# Shaping a nanobody against the Mini-circle protein

Our starting design was a nanobody that sat with all three CDR loops against the helices and neighbouring loops of the Mini-circle protein from Actinomycetes. Every structure and effect described here was predicted by a structural model, so take them as plausible but experimentally untested.

The target: MDRATKQSGQAEPAEDADERDVVLGWLAFHRDALARNCAGLSPDQLVLESAPPSDLTLLGLVRHLTEMERWYLTASLSGRDLPDLYCTPEDDAADIVGLDASMVDDSFDHWYAEIASVDALLAELTLDDPTASGGSTVRWCVLKVVEEYARHNGHADLIRERIDGAVGE

The starting nanobody: QVQLVESGGGLVQAGGSLRLSCAASGFTLYFYTAAWFRRAPGKEREFVAAIGRSSSDTFYTDSVKGRFTISRDHAKNTVSLQMNSLRPEDTAVYYCATREPMSRYRYWGQGTRVTVSA

Structure prediction before any mutation:
């Protein structure tokens, strides 16, 4: 089986869809893109720093985007006072540095759980709603997370290519 | 315009207290980890205390534990540092800073001066 070839997954949102479907469609697209960048790799490959001098790894990006979903969406949309999963205020790199293969399963479990929490919250909200935390709209927070994913999927594409030659979109 | 403004500094005798405040404008602190750093004369800037999005996620450098308390007020968009049992070694310019996960502290205030006299 060719593990170097990424499979096409989530389609881009339709060009004529309404704003909600476009915005949430891009979020879904980028979540899938990160998952596809990780697909078919061993735990050791997921923690490989394949693009020195950068410390970035595919697992580090999964953990980082988990925190972005949690901070910008789960917490802000619900108003819940949630602890960070990985980062501490003292150690601002804990989500991406010092990773090893034993962390892979838990990291993906947390990511998928966070996605499920976010989707459940978004199902009850409109883009114009203010966040429960105040000071922002649901639209702003979703688009911030889409921006985070898009930027980091660019990093993931290069990291993946350095691991096994697979190319992104 | 994105801005952090510190206030509450001043001159205080050893053993006294001060409360520093950091107000954000142009963005909401809710999304950020917030911290206080300080720079004593002739020294590099050092970490003092930080607070995560959860108010229970607080961290302190060893020399201030038990004396300083960091807190945040989401409604006022502020972070505060209550400084008790002050010592001359606490004399410094205190800076408020914020960061996202996976990022360095990007937004910094101009600082507020604290002087602790013997």
């Amino acid at each position: 089986m060719d593990r170097a070839t990424k499979q096409s997954g989530q389609a881009e949102p339709a060009e004529d869809a309404d704003e909600r479907d476009v915005v949430l469609g891009w979020l879904a697209f980028h979540r899938d893109a990160l998952a596809r960048n990780c697909a078919g790799l061993s735990p050791d490959q997921l923690v490989l720093e394949s693009a020195p001098p950068s410390d970035l790894t595919l697992l580090g990006l999964v953990r980082h985007l988990t925190e972005m979903e949690r901070w910008y969406l789960t917490a802000s949309l619900s108003g819940r006072d949630l602890p960070d999963l990985y980062c501490t205020p003292e150690d601002d790199a804990a989500d991406i540095v010092g990773l090893d293969a034993s962390m892979v399963d838990d990291s993906f479990d947390h990511w998928y759980a966070e996605i499920a929490s976010v989707d459940a919250l978004l199902a009850e909200l409109t883009l114009d709603d203010p966040t429960a935390s105040g000071g922002s709209t649901v639209r702003w927070c979703v688009l911030k997370v889409v921006e985070e994913y898009a930027r980091h999927n660019g990093h993931a594409d290069l990291i993946r290519e350095r691991i096994d030659g697979a190319v992104g979109e | 315009q994105v801005q952090l403004v510190e206030s509450g500094g001043g001159l205080v005798q050893a053993g006294g207290s001060l409360r520093l405040s950091c107000a954000a404008s142009g963005f909401t602190l809710y999304f950020y980890t917030a911290a206080w750093f300080r720079r004593a004369p002739g020294k590099e800037r050092e970490f003092v205390a930080a607070i995560g999005r959860s108010s229970s996620d607080t961290f302190y450098t060893d020399s201030v534990k038990g004396r300083f308390t960091i807190s945040r007020d989401h409604a006022k968009n502020t972070v505060s540092l209550q400084m008790n049992s002050l010592r001359p070694e606490d004399t410094a310019v205190y800076y408020c800073a914020t960061r996202e996960p996976m990022s360095r502290y990007r937004y910094w205030g101009q600082g507020t001066r604290v002087t602790v006299s013997a």

We will number each chain sequentially, without an antibody scheme. In CDR1, F31 nestled among target Y72, S76, W140 and C141. In CDR2, R53 lay against target W71, while S54, D57 and F59 followed the target loop from D81 to E90. CDR3 set P101 against target E67, M68 and W71, and formed salt bridges from E100 to target K144 and from R104 to target D92.

## 1. R106→D

Our first candidate, R106→D in CDR3, left predicted binding about the same. Neither side chain made lasting contact with the target, which probably explains why reversing the charge mattered so little. Binder D57 lost its hydrogen bond to the backbone of target D84, at no evident cost. The starting design remained the current lead.

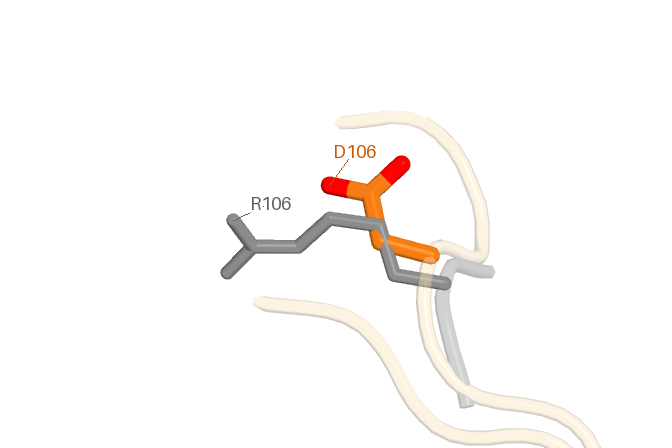
R106→D, with the old side chain gray and the new one orange; target residues, blue in other close-ups, are too distant to appear. In every panel, a dashed line is a polar contact in that particular model; the text counts only contacts that most of the models share.

## 2. F31→G

F31→G was predicted to weaken binding. Recall that this CDR1 ring sat among target Y72, S76, W140 and C141. Glycine has no side chain to cover that largely hydrophobic patch, a likely reason the model could no longer place the binder reliably. F31 stayed.

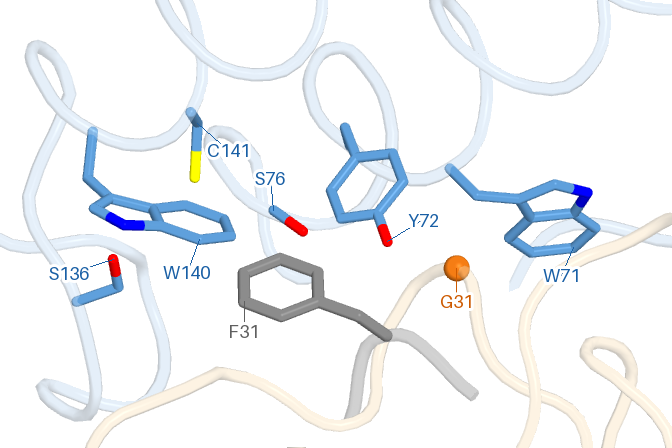
F31→G beside target Y72, S76, W140 and C141.

## 3. R53→Q

With R53→Q in CDR2, the modelled interface deteriorated. Arginine had rested against target W71 and hydrogen-bonded to its backbone, whereas the glutamine candidate had no dependable placement. A shorter, neutral side chain may have been unable to do both jobs, and the mutation was dropped.

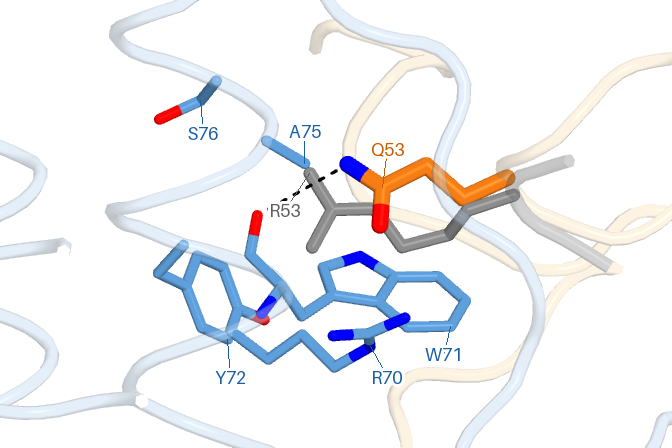
R53→Q with target R70, W71, Y72, A75 and S76.

## 4. Y32→W

Back in CDR1, Y32→W came out behind in the prediction. The tyrosine only grazed target W71 and Y72, yet with tryptophan the binding geometry became uncertain. Such light contacts explain little, though tyrosine's particular shape may have supported the loop beside binder F31. The current lead was unchanged.

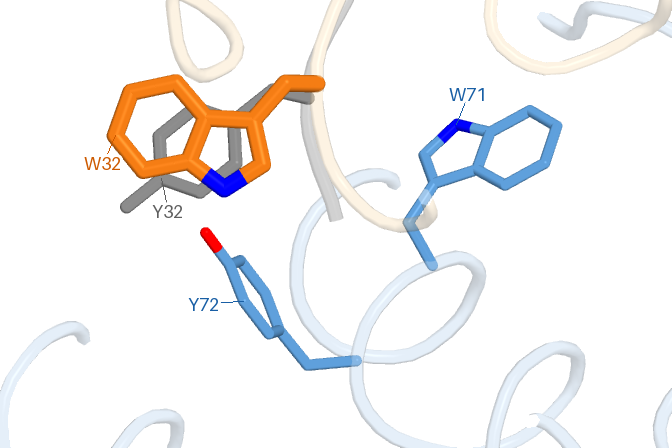
Y32→W near target W71 and Y72.

## 5. R104→Y

R104→Y was predicted to diminish binding. This CDR3 arginine had formed a salt bridge with target D92, which neutral tyrosine cannot reproduce. Losing that attraction plausibly contributed to the model's failure to settle on a pose, and arginine was retained.

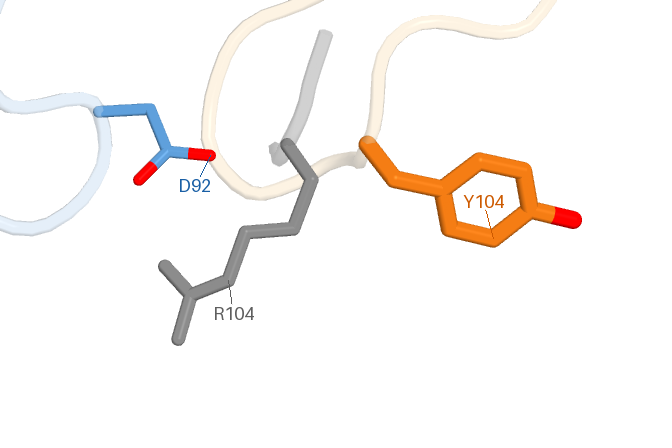
R104→Y next to target D92.

## 6. Y30→R

The modelled interface improved with Y30→R in CDR1. Tyrosine had hydrogen-bonded to the backbone of target A75 and leaned on S76 and S133. Arginine lay against target S76 and G79, and the binder shifted.

Now follow the effects elsewhere. Binder T28 gained a hydrogen bond to target S136. Binder S54 traded its hydrogen bond with target D81 for one to the L82 backbone, and settled against P83. Meanwhile, binder A50 left target P89, and binder D57 lost its bond to the target D84 backbone. The benefit may therefore have come from reseating the nanobody as much as from arginine itself. This candidate became the current lead.

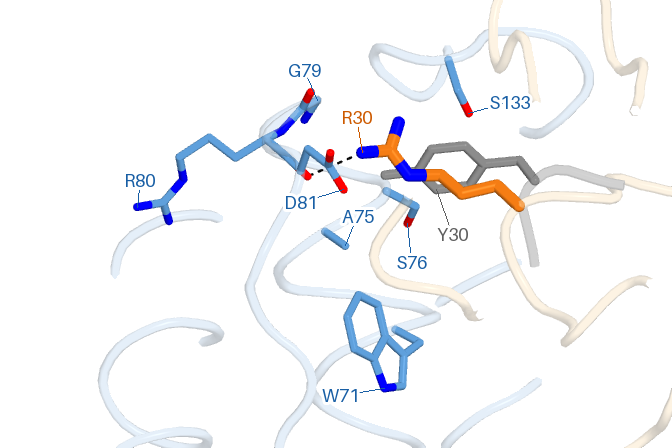
Y30→R among target A75, S76, G79 and S133.

## 7. S54→T

S54→T fell far behind the current lead in the prediction. This CDR2 serine had hydrogen-bonded to the backbone of target L82, fitted against P83 and D84, and bonded to D84 through its own backbone. Threonine keeps the hydroxyl but adds a methyl branch, which perhaps did not fit so close to the target loop. No convincing complex emerged, and serine stayed.

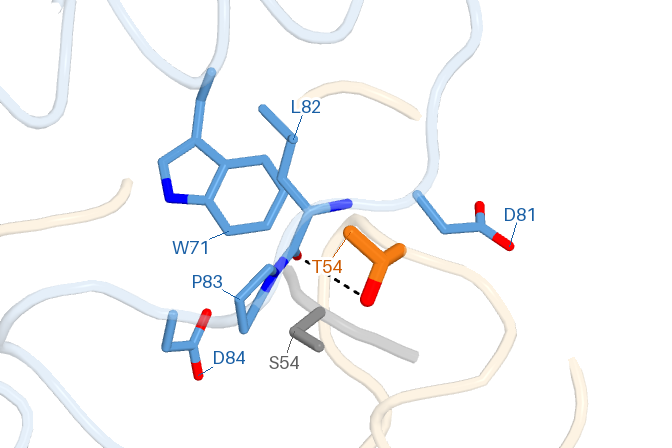
S54→T along target D81, L82, P83 and D84.

## 8. G52→M

Nearby, G52→M was predicted to weaken binding sharply. Glycine had only brushed target P89, and the methionine candidate could not be positioned with confidence. Glycine fits tight spaces and allows unusual backbone angles, so its replacement may have crowded or distorted CDR2. The mutation was discarded.

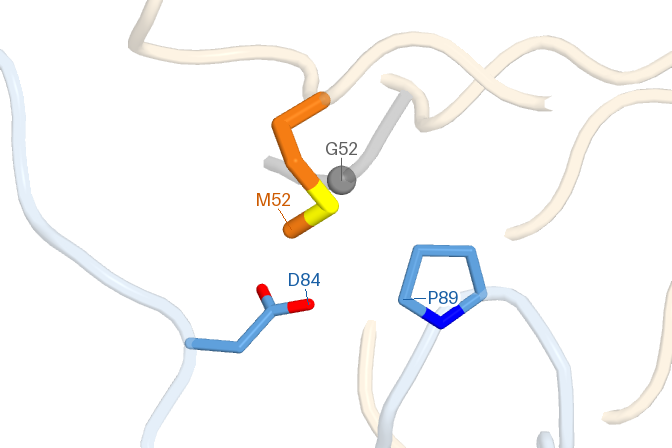
G52→M near target D84 and P89.

## 9. R30→Q

Returning to CDR1, R30→Q was predicted to boost binding. Where arginine had pressed against target S76 and G79, glutamine merely skimmed A75, S76 and S133. Binder T28 moved its hydrogen bond from target S136 to the G135 backbone, and the backbone of binder S54 lost its bond to target D84.

Those contacts offer no clear reason for a gain. One reading of the progression from tyrosine to arginine to glutamine is that a flexible, less bulky polar residue let the loop sit more comfortably. Q30 was carried forward in the current lead.

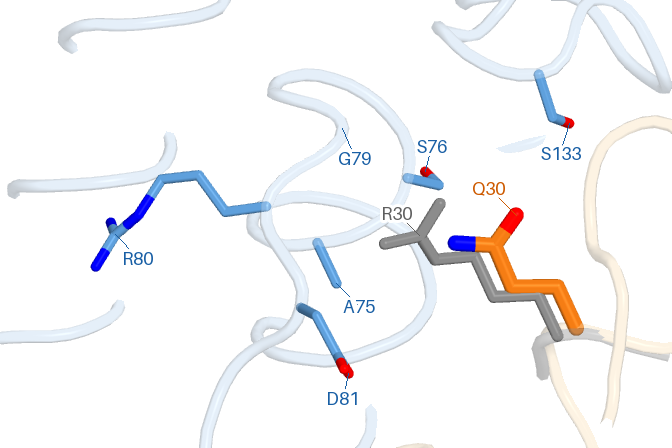
R30→Q with target A75, S76, G79 and S133.

## 10. M102→R

M102→R in CDR3 came out roughly level in the prediction. Methionine had lain against target H64, I96 and H152. Arginine instead formed a salt bridge with target D95, hydrogen-bonded with D92, and rested on D92 and A93.

Elsewhere, binder Q30 gained contact with target A75 and a hydrogen bond to the R80 backbone, and binder T28 switched back to target S136. Packing was lost between binder D57 and target D84, and between binder R99 and target D92. The new polar bonds seemingly just offset what was given up, so the current lead kept methionine.

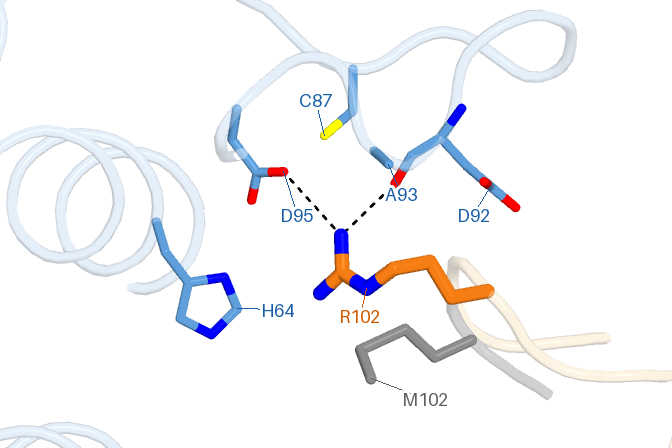
M102→R, with the old binder laid onto the new pose, beside target H64, D92, A93 and D95.

## 11. T28→Y

The modelled interface deteriorated severely with T28→Y. In CDR1, threonine had hydrogen-bonded to the backbone of target G135, while the tyrosine candidate found no trustworthy pose. Tyrosine holds its hydroxyl at the far end of a large ring, probably too far out for that close approach. T28 was kept.

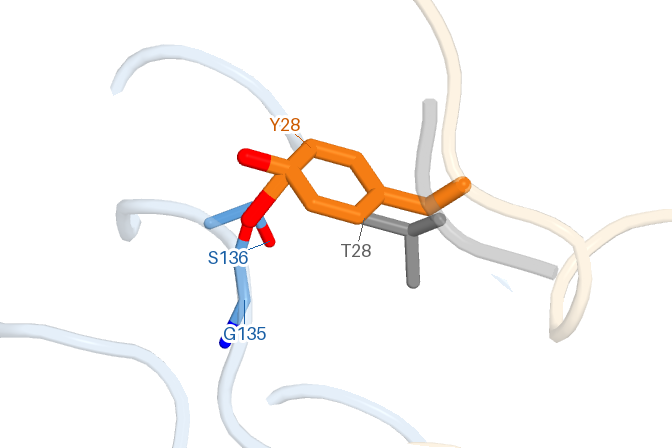
T28→Y beside target G135 and S136.

## 12. S56→N

S56→N was predicted to diminish binding greatly. This CDR2 serine had made only glancing contact with target D81, yet asparagine left the binder's placement unresolved. The contacts do not account for so large an effect, and the current lead stood.

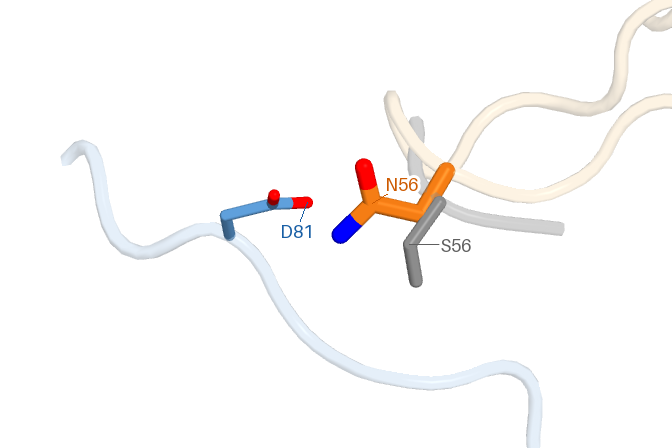
S56→N near target D81.

## 13. I51→P

With I51→P, the candidate came out far behind in the prediction. Both residues scarcely reached target P89, but the nanobody moved. Binder F47 and A50 came to rest on target P89, with F47 also meeting E90. In exchange, binder T28 lost its bond to target G135, and binder S54 let go of target L82 and P83. Proline restricts the backbone and lacks an amide hydrogen, so it may have reshaped the base of CDR2. Isoleucine remained.

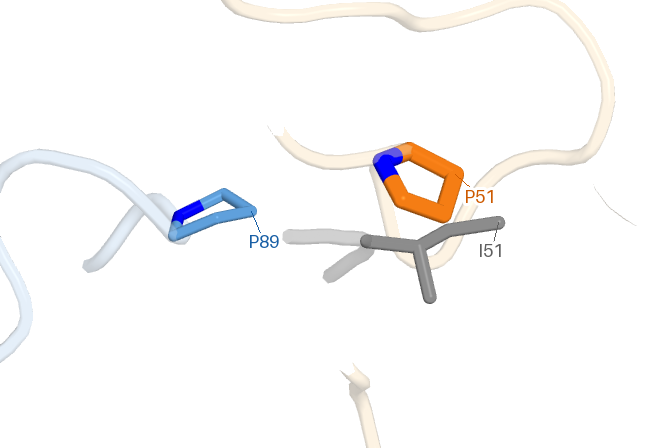
I51→P near target P89.

## 14. Y32→A

Predicted binding weakened drastically with Y32→A. In the current lead, this tyrosine made only faint contact with target Y72, but with alanine the model found no reliable arrangement. Since both a larger and a smaller replacement had fared badly, we might infer that tyrosine helped hold CDR1 in shape. It was again retained.

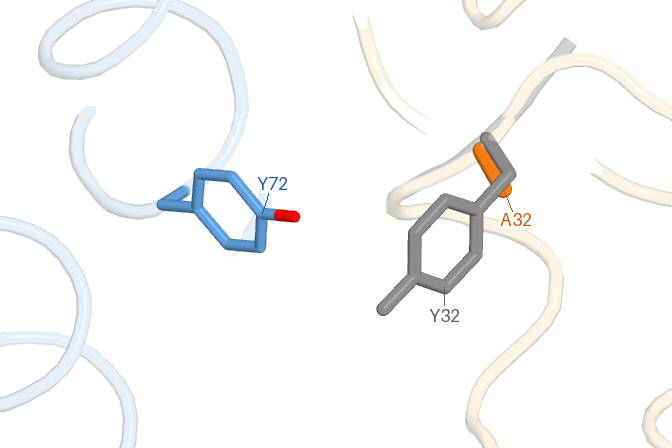
Y32→A near target Y72.

## 15. D57→S

D57→S in CDR2 was predicted to strengthen binding substantially. Aspartate had sat against target D84 and P89, putting its negative charge close to that of D84. Serine kept the P89 contact and hydrogen-bonded to D84. Turning a repulsion into a favourable bond is the likely explanation, and this candidate became the current lead.

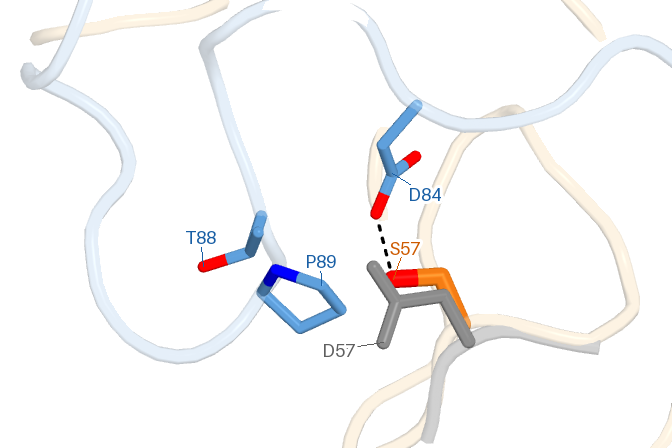
D57→S with target D84, T88 and P89.

## The resulting design and its lessons

The best design overall carried Y30→Q/D57→S and came out far ahead of the start in the prediction, with a confidently modelled interface.

Its sequence: QVQLVESGGGLVQAGGSLRLSCAASGFTLQFYTAAWFRRAPGKEREFVAAIGRSSSSTFYTDSVKGRFTISRDHAKNTVSLQMNSLRPEDTAVYYCATREPMSRYRYWGQGTRVTVSA

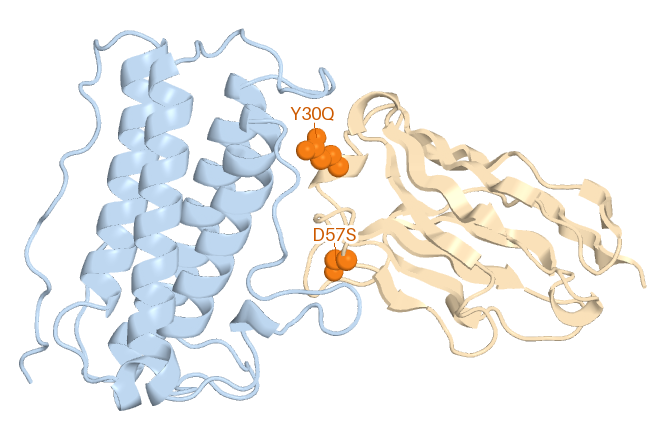
The final complex, with the target pale blue, the binder pale orange and the Y30→Q/D57→S side chains as orange spheres.

So what did this target want? In CDR1, the predictions favoured an aromatic F31 on the patch around target Y72, W140 and C141. Beside it they favoured modest polar side chains, with T28 hydrogen-bonding to the target G135 backbone and Q30 to target S133.

In CDR2, they favoured small, neutral hydrogen-bonding residues along the acidic loop, with S54 meeting the target L82 backbone and S57 meeting target D84. Positive charge had its place too: in the final model, R53 lay on target W71 and formed a salt bridge with E67, while R99 in CDR3 paired with target D92. Binder P101 and M102 added nonpolar contact with target M68 and I96, although arginine did about as well at 102.

The predictions argued against a negative charge facing target D84, extra bulk at binder positions 28, 52, 54 and 56, and proline at 51. They also favoured leaving binder R104 and Y32 alone, a reminder that a residue can matter even when it shows little contact in the final model.